# Minibinder substitutions against a Tatumella phage protein

The target is a phage protein from Tatumella, possibly a single domain of it.

Target sequence: MRRNKQEKLTESVLGEAVISLLEVNAPLNGSTLANCIKHMITVEVNPERSHALCCALAEVKASLSSAREADSVKTSAIPAFKDIKKH

Starting binder sequence: QSILEFLRKLIQYIIDVLKDEDADREQKALIKAISPRVVRYIAEKLIEELSGDDRERLEKQKEFFDRAFDNGGGDIREAYEEFLDFLNRIA

The predicted pose of the binder on its target:
Amino acid sequence: MRRNKQEKLTESVLGEAVISLLEVNAPLNGSTLANCIKHMITVEVNPERSHALCCALAEVKASLSSAREADSVKTSAIPAFKDIKKH
Amino acid sequence: QSILEFLRKLIQYIIDVLKDEDADREQKALIKAISPRVVRYIAEKLIEELSGDDRERLEKQKEFFDRAFDNGGGDIREAYEEFLDFLNRIA
């Protein structure tokens, strides 16, 4: 694995959050996942895991920003490849 | 519940969301962005529990899965379906 220890720990806590949602049959979406990670941050006592949880939360928020841009595509930016098709 | 059962449920859930035309676009985007990493994490945990041929085959299946996302293929759902079919065979 070429992933460093921090990246592996971030994936680990992200996986734990998803498992927690599946165990209670909660829907998996940006809001539920972010809320789950925020809760895990409040109870986490290990500084390395707490940092990894913050990183995971930031990644979820970044994915939500990307999804909101996709939803806005019909009213916003022309797809990135459109300028190359002018002939 | 076993790790295998969790992984099967997760992958089935991902497939169902990706197939649902009415599913929330934010949910689909989130699934596409983070699910490969979550699936990889859980698959690695399952590998730790397996031995022999099942372990070796799961390691190879995980490599195929990882490569499908690295290549940026348009068959992301097919990769999940193939992984689920494999998991059903070893269950």
């Amino acid at each position: 694995m070429r992933r460093n220890k921090q990246e592996k720990l971030t994936e680990s806590v992200l996986g734990e959050a998803v498992i927690s949602l599946l165990e209670v049959n909660a829907p998996l979406n940006g809001s539920t996942l972010a809320n789950c990670i925020k809760h895990m941050i409040t109870v986490e006592v290990n500084p390395e895991r707490s940092h990894a949880l913050c990183c995971a939360l930031a990644e979820v928020k970044a994915s939500l920003s990307s999804a909101r841009e996709a939803d806005s595509v019909k009213t916003s930016a022309i797809p990135a490849f459109k300028d190359i098709k002018k002939h | 519940q076993s790790i295998l059962e969790f992984l099967r449920k997760l992958i089935q859930y991902i497939i169902d969301v990706l197939k649902d035309e009415d599913a929330d676009r934010e949910q689909k985007a989130l699934i596409k962005a983070i699910s490969p990493r979550v699936v990889r994490y859980i698959a690695e945990k399952l590998i730790e529990e397996l031995s022999g041929d099942d372990r070796e085959r799961l390691e190879k299946q995980k490599e195929f899965f990882d490569r499908a996302f690295d290549n940026g293929g348009g068959d992301i759902r097919e990769a999940y379906e193939e992984f689920l079919d494999f998991l059903n065979r070893i269950a």

All structures and binding effects here are computational predictions, not experimental measurements.

Round 1. K9Q/Y41D/I42L is predicted to bind more tightly than the starting binder. In binder helix 1, Q9 grazes target L22 and N25, where lysine had no steady contact. In helix 2, D41 keeps tyrosine's contacts with target E11 and S12 but misses G15, and L42 takes over against target I19. Binder E26 also gains a salt bridge to target R68, and binder K45 a hydrogen bond to target S12. No single substitution can be credited, and the variant becomes the parent sequence.

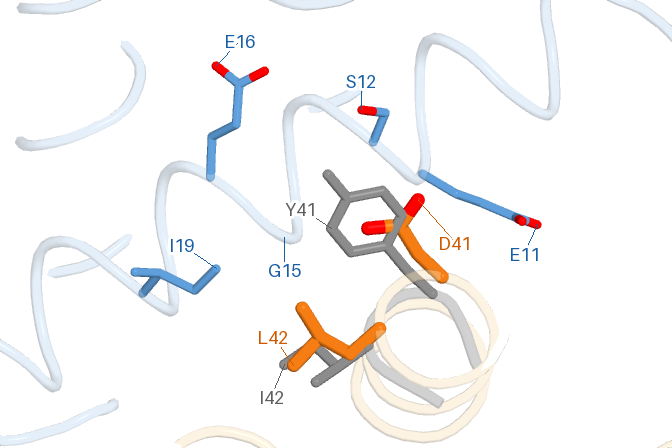
Y41D and I42L near target E11, S12, G15 and I19, with old side chains gray, new ones orange and target residues blue. Here and below, any dashes link polar atoms that lie close in one sampled model; some don't hold up in repeat predictions, and the text doesn't count them.

Round 2. Predicted binding strength for V38K/R40G/E44Y is far lower than for the parent sequence, and no reliable bound arrangement emerges. Binder V38 rests against hydrophobic target L14 and V18, probably a poor place for lysine. Tyrosine cannot replace the salt bridge from binder E44 to target R3. Glycine removes the like-charge pairing of binder R40 with target R3, but tends to weaken helices. Any of these could contribute, and none is kept.

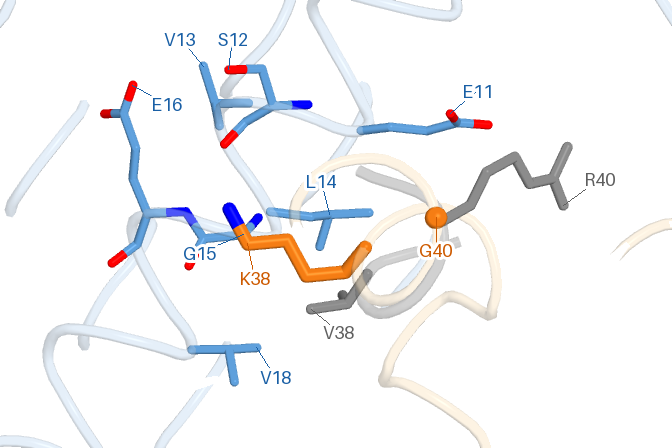
V38K and R40G, laid onto the earlier pose, near target E11, L14, G15 and V18.

Round 3. The binder bearing Y13M/E26L/L30A is expected to engage the target far less tightly than the parent sequence does, and cannot be placed with confidence. Methionine lacks the hydroxyl with which binder Y13 bonds to the backbone of target L28. Leucine gives up the salt bridge from binder E26 to target R68, and alanine probably leaves a gap where binder L30 meets target N29, L33 and V60. The effects cannot be separated, and the parent sequence stays.

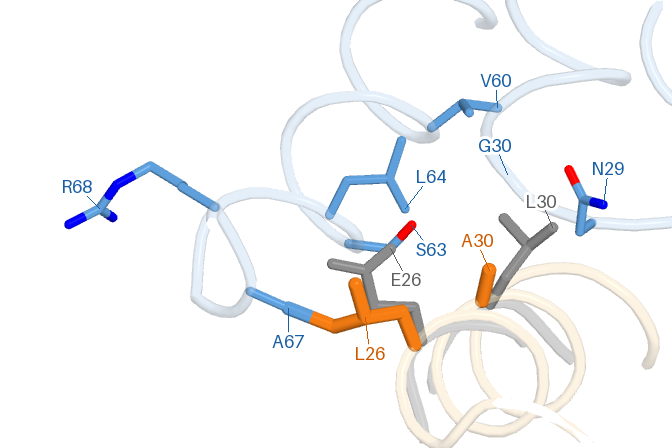
E26L and L30A near target N29, V60, L64 and R68.

Round 4. As for L10E, the binder is predicted to bind worse, with no dependable placement on the target. Binder L10 lies against target V18 and L22. Neither can pair with a carboxylate, so the likely cost is drawing a charge out of water into a nonpolar patch. The substitution is dropped.

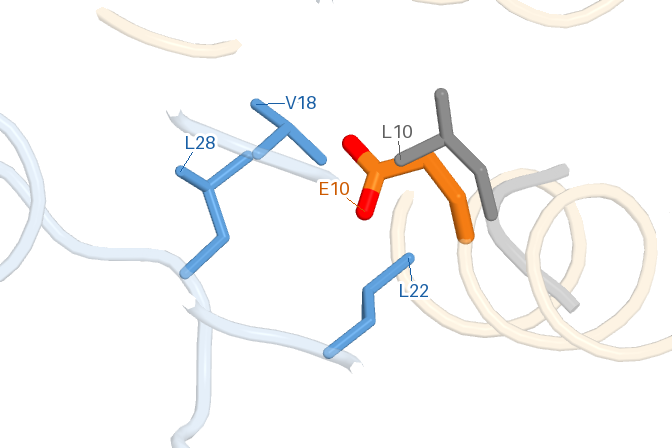
L10E beside target V18, L22 and L28.

Round 5. L10F is probably tighter than the parent sequence in the model. The ring keeps contact with target V18 and trades L22 for L28, in a target loop. Binder L30 gains contact with target G30, while binder Q27 and I31 lose their hold on target L28. A larger hydrophobic side chain appears to fill this patch well enough to outweigh those losses. F10 joins the parent sequence.

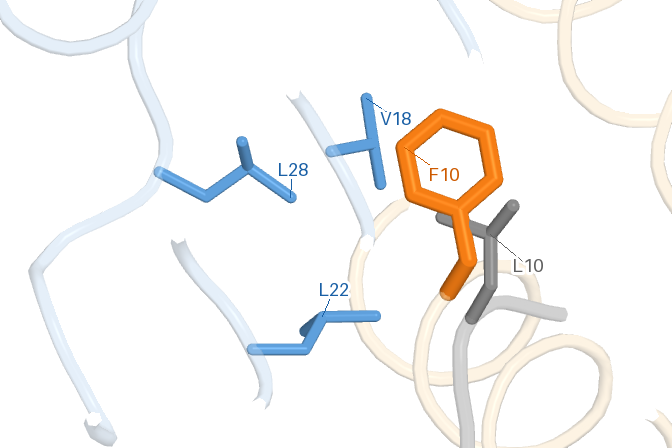
L10F beside target V18, L22 and L28.

Round 6. Computed binding strength for R37I is lower than for the parent sequence. Binder R37, in helix 2, forms salt bridges with target E11 and E59, linking separate target helices. Isoleucine still touches target E11 and adds L14, but cannot pair with either charge. That loss probably explains the result, and R37 stays.

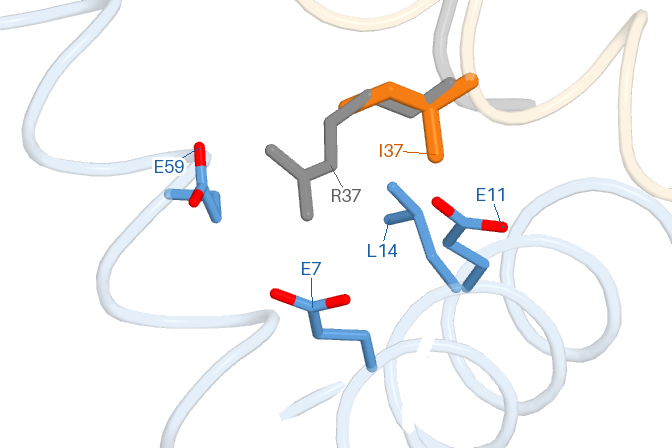
R37I among target E7, E11, L14 and E59.

Round 7. The binder bearing F6L/Q9K/F10L is predicted to hold the target less tightly than the parent sequence does. Binder L6 keeps target I19 and E23 but loses L22, while binder L10 touches target L22 instead of V18 and L28. Binder K9 adds hydrogen bonds to target N25 and the L22 backbone, apparently without making up the difference. Undoing round 5 plausibly contributes, though the effects are mixed together. None is carried forward.

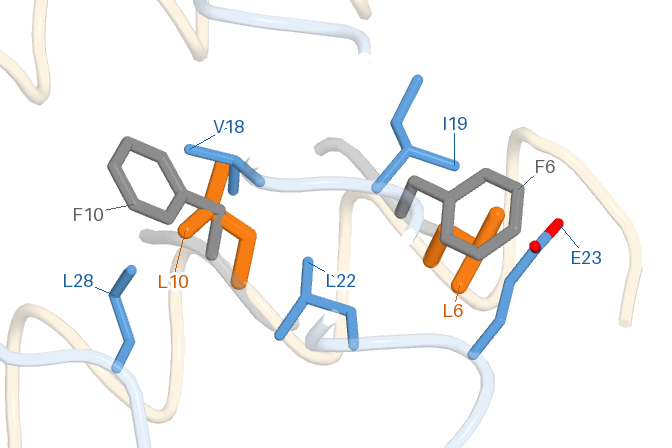
F6L and F10L near target V18, I19, L22, E23 and L28.

Round 8. With D41Y, the binder is expected to bind about as well as before. The restored tyrosine touches target G15 as well as E11 and S12, and binder R37 and V38 gain contacts with target L14 and G15, respectively. Since such different side chains fare alike, position 41 seems tolerant, and the predicted gain in round 1 may owe more to the other substitutions. D41 stays.

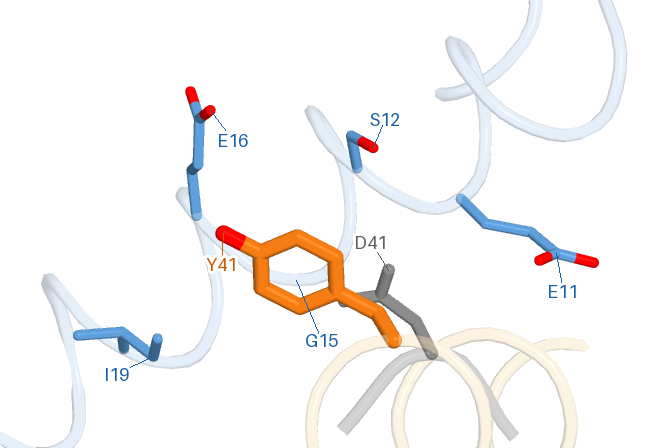
D41Y near target E11, S12, G15 and I19.

Round 9. V38E is probably far looser than the parent sequence, with no trustworthy complex predicted. Glutamate replaces a compact hydrophobic side chain against target L14 and V18, and brings negative charge near target E11. Together with round 2, this suggests that binder position 38 does not accommodate charge, although only glutamate is tested alone. V38 is retained.

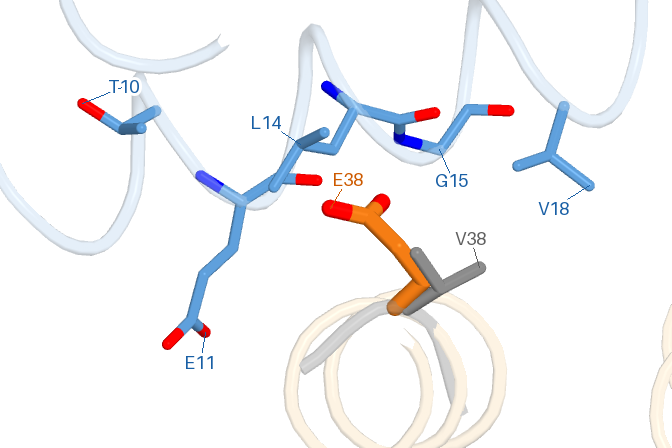
V38E, laid onto the earlier pose, near target E11, L14, G15 and V18.

Round 10. Modelled binding strength for E26D is higher than for the parent sequence. Binder E26, early in helix 2, by now contacts only target L64. Aspartate keeps that contact, touches target N29, hydrogen bonds to target S31 and forms a salt bridge with target R68, while its backbone bonds to that of target G30. Binder I34 also settles against target L14 and E59. The charge is unchanged, so the shorter side chain probably positions it better. D26 enters the parent sequence.

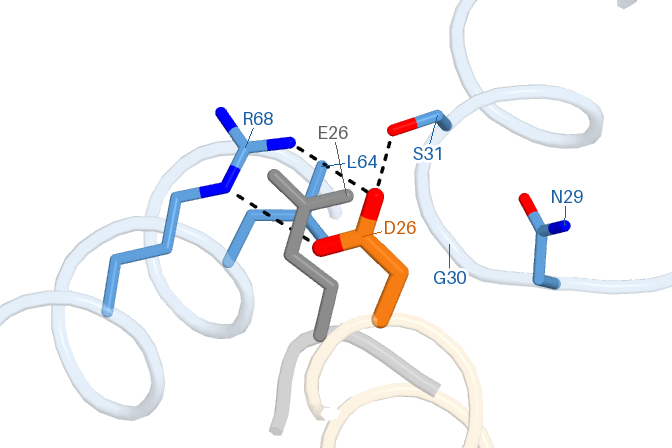
E26D among target N29, G30, S31, L64 and R68.

Round 11. The binder bearing Y13F/L30F/A33Y is predicted to engage the target about as tightly as the parent sequence does. Binder F13 stays against target L28 but loses the hydrogen bond to its backbone. Binder F30 keeps target N29 and exchanges L28 for L33, and binder Y33 leans on target S63, which alanine only brushes. Binder I34 loses target L14 and E59. Gains and losses may cancel, and the parent sequence is unchanged.

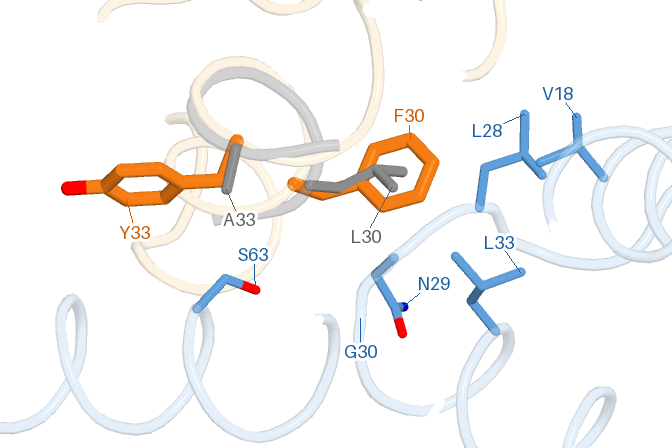
L30F and A33Y near target L28, N29, L33 and S63.

Round 12. As for Y13V, the prediction is weaker binding. Valine still touches target L28 but cannot hydrogen bond to its backbone, a role binder Q27 picks up. Binder D26 also loses its salt bridge to target R68. Phenylalanine lacks the hydroxyl too, yet is tolerated in the combination of round 11, so the ring may matter more than the bond. Y13 stays.

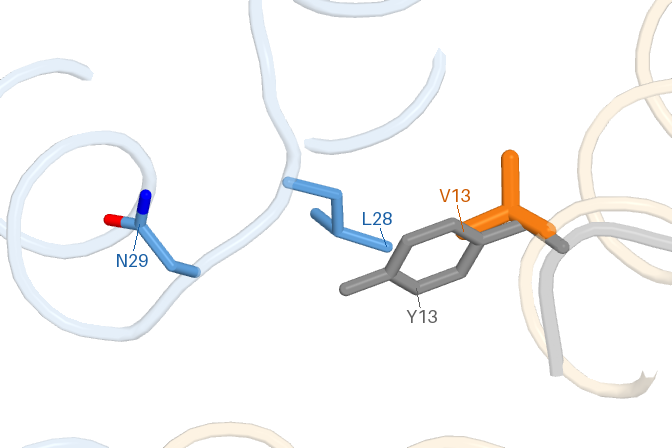
Y13V beside target L28 and N29.

Round 13. A29R is probably looser than the parent sequence in the model. Binder A29 sits snugly against target S63 and L64, whereas arginine only skims target S63 and S65 and finds no salt bridge. Binder L30 gains target S63, but binder I34 loses target E59. The long side chain seems to fit poorly where the helices come close, and it is not kept.

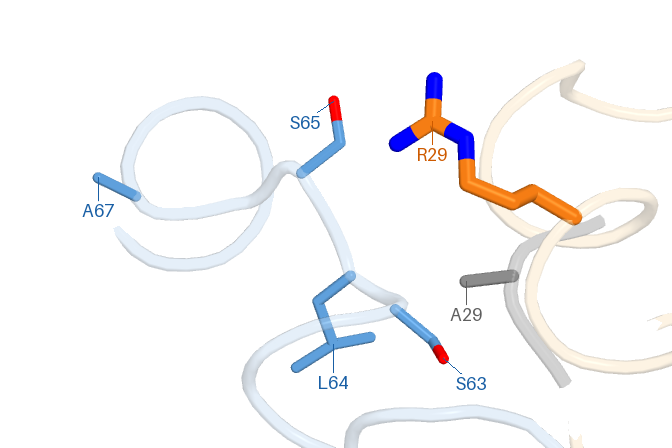
A29R near target S63, L64, S65 and A67.

Round 14. Predicted binding strength for L42K is far lower than for the parent sequence. Lysine touches target G15 and abandons I19, which both leucine and isoleucine cover from this position. Binder V38 also slips off target V18, and binder R40 loses its salt bridge to target E11. A charge here probably disrupts the hydrophobic seam along this target helix. L42 remains.

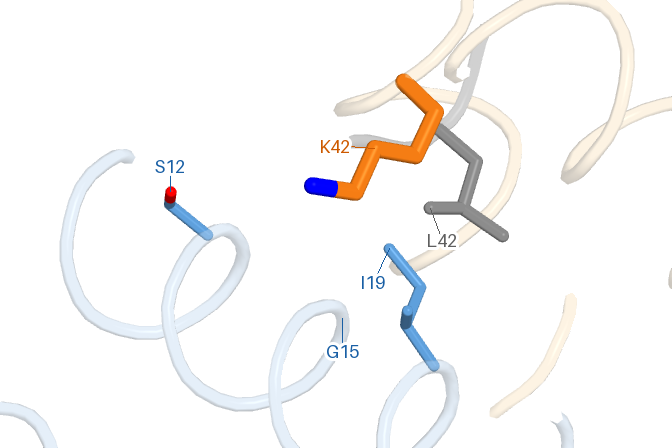
L42K near target S12, G15 and I19.

Round 15. The binder bearing R37Q is expected to hold the target far less tightly than the parent sequence does. Glutamine touches target E11 and hydrogen bonds to target E59, but the salt bridges are gone. With nonpolar and neutral polar replacements both predicted to weaken binding, positive charge looks important between these glutamates. R37 is kept.

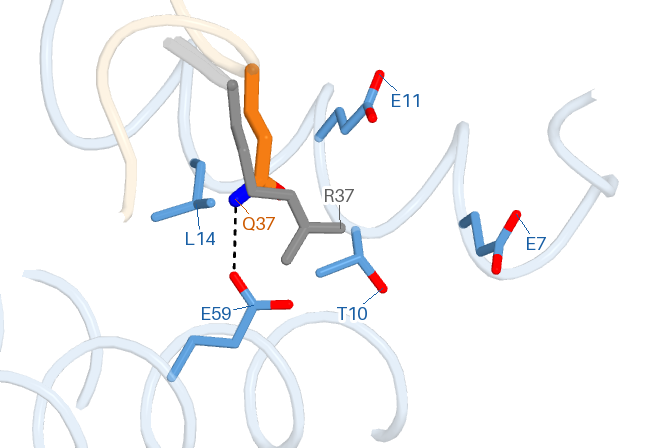
R37Q among target E7, E11, L14 and E59.

Round 16. With K45R, the binder is predicted to bind better. Binder K45, late in helix 2, makes only glancing contact with target S12 and E16. Arginine hydrogen bonds to both the side chain and the backbone of target S12, probably helped by its longer reach and broad array of donors. R45 joins the parent sequence.

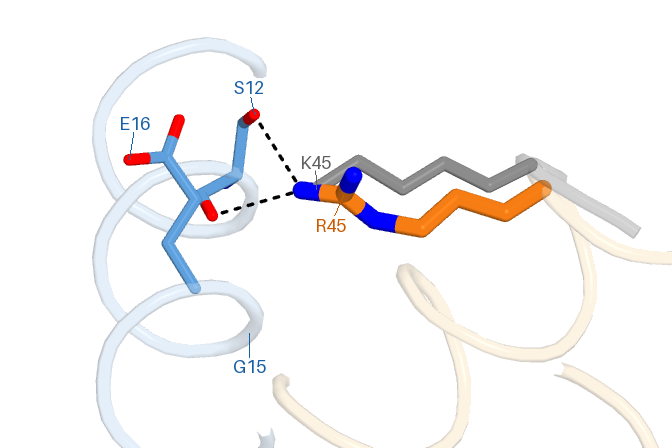
K45R near target S12, G15 and E16.

Round 17. N88R is probably far looser than the parent sequence in the model. Position 88 lies in binder helix 4, and neither side chain has a steady target contact. Binder R25 loses touch with target D71, but the contacts do not explain so large a change. N88 stays.

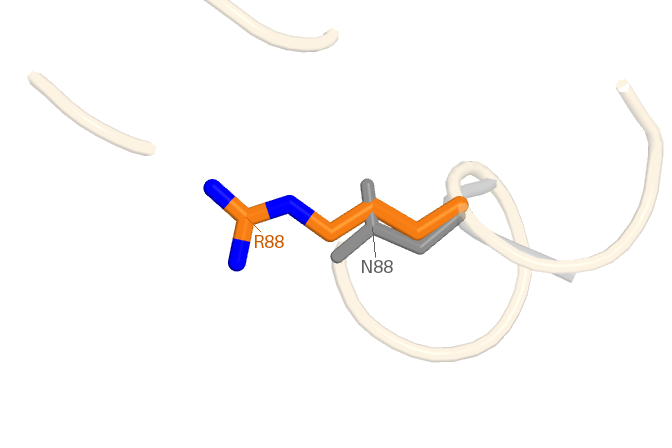
N88R, with the old binder laid onto the new pose and no target residue close enough to draw.

The best design overall is the round 16 variant, carrying K9Q/L10F/E26D/Y41D/I42L/K45R. It is predicted to bind far better than the starting binder, with a confidently modelled interface.

Final binder sequence: QSILEFLRQFIQYIIDVLKDEDADRDQKALIKAISPRVVRDLAERLIEELSGDDRERLEKQKEFFDRAFDNGGGDIREAYEEFLDFLNRIA

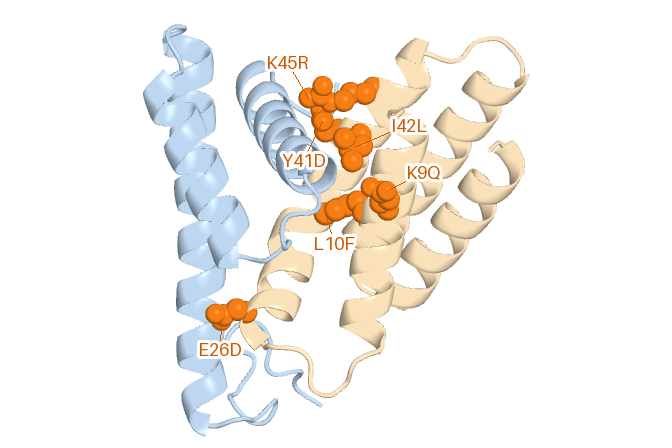
The final complex, with the target pale blue, the binder pale orange and side chains that differ from the start as orange spheres.

The predictions favor a hydrophobic center supplied by binder helices 1 and 2. Position 10 does best with phenylalanine against target V18 and L28, position 13 with an aromatic ring on target L28, position 38 with valine against target L14 and V18, and position 42 with a leucine-like side chain on target I19. Binder F6, L30 and I34 extend this surface, though none is tested alone.

Around that center, the predictions favor well-placed polar groups on the binder: arginine at 37 between target E11 and E59, aspartate at 26 facing target R68, and arginine at 45 bonding to target S12. Binder R40 and E44 also pair with target E11 and R3, respectively, while position 41 accepts either aspartate or tyrosine. The changes to avoid are charges at binder positions 10, 38 and 42, loss of the positive charge at 37, a small side chain at 13, and arginine at the close-fitting position 29 or, for unclear reasons, at 88.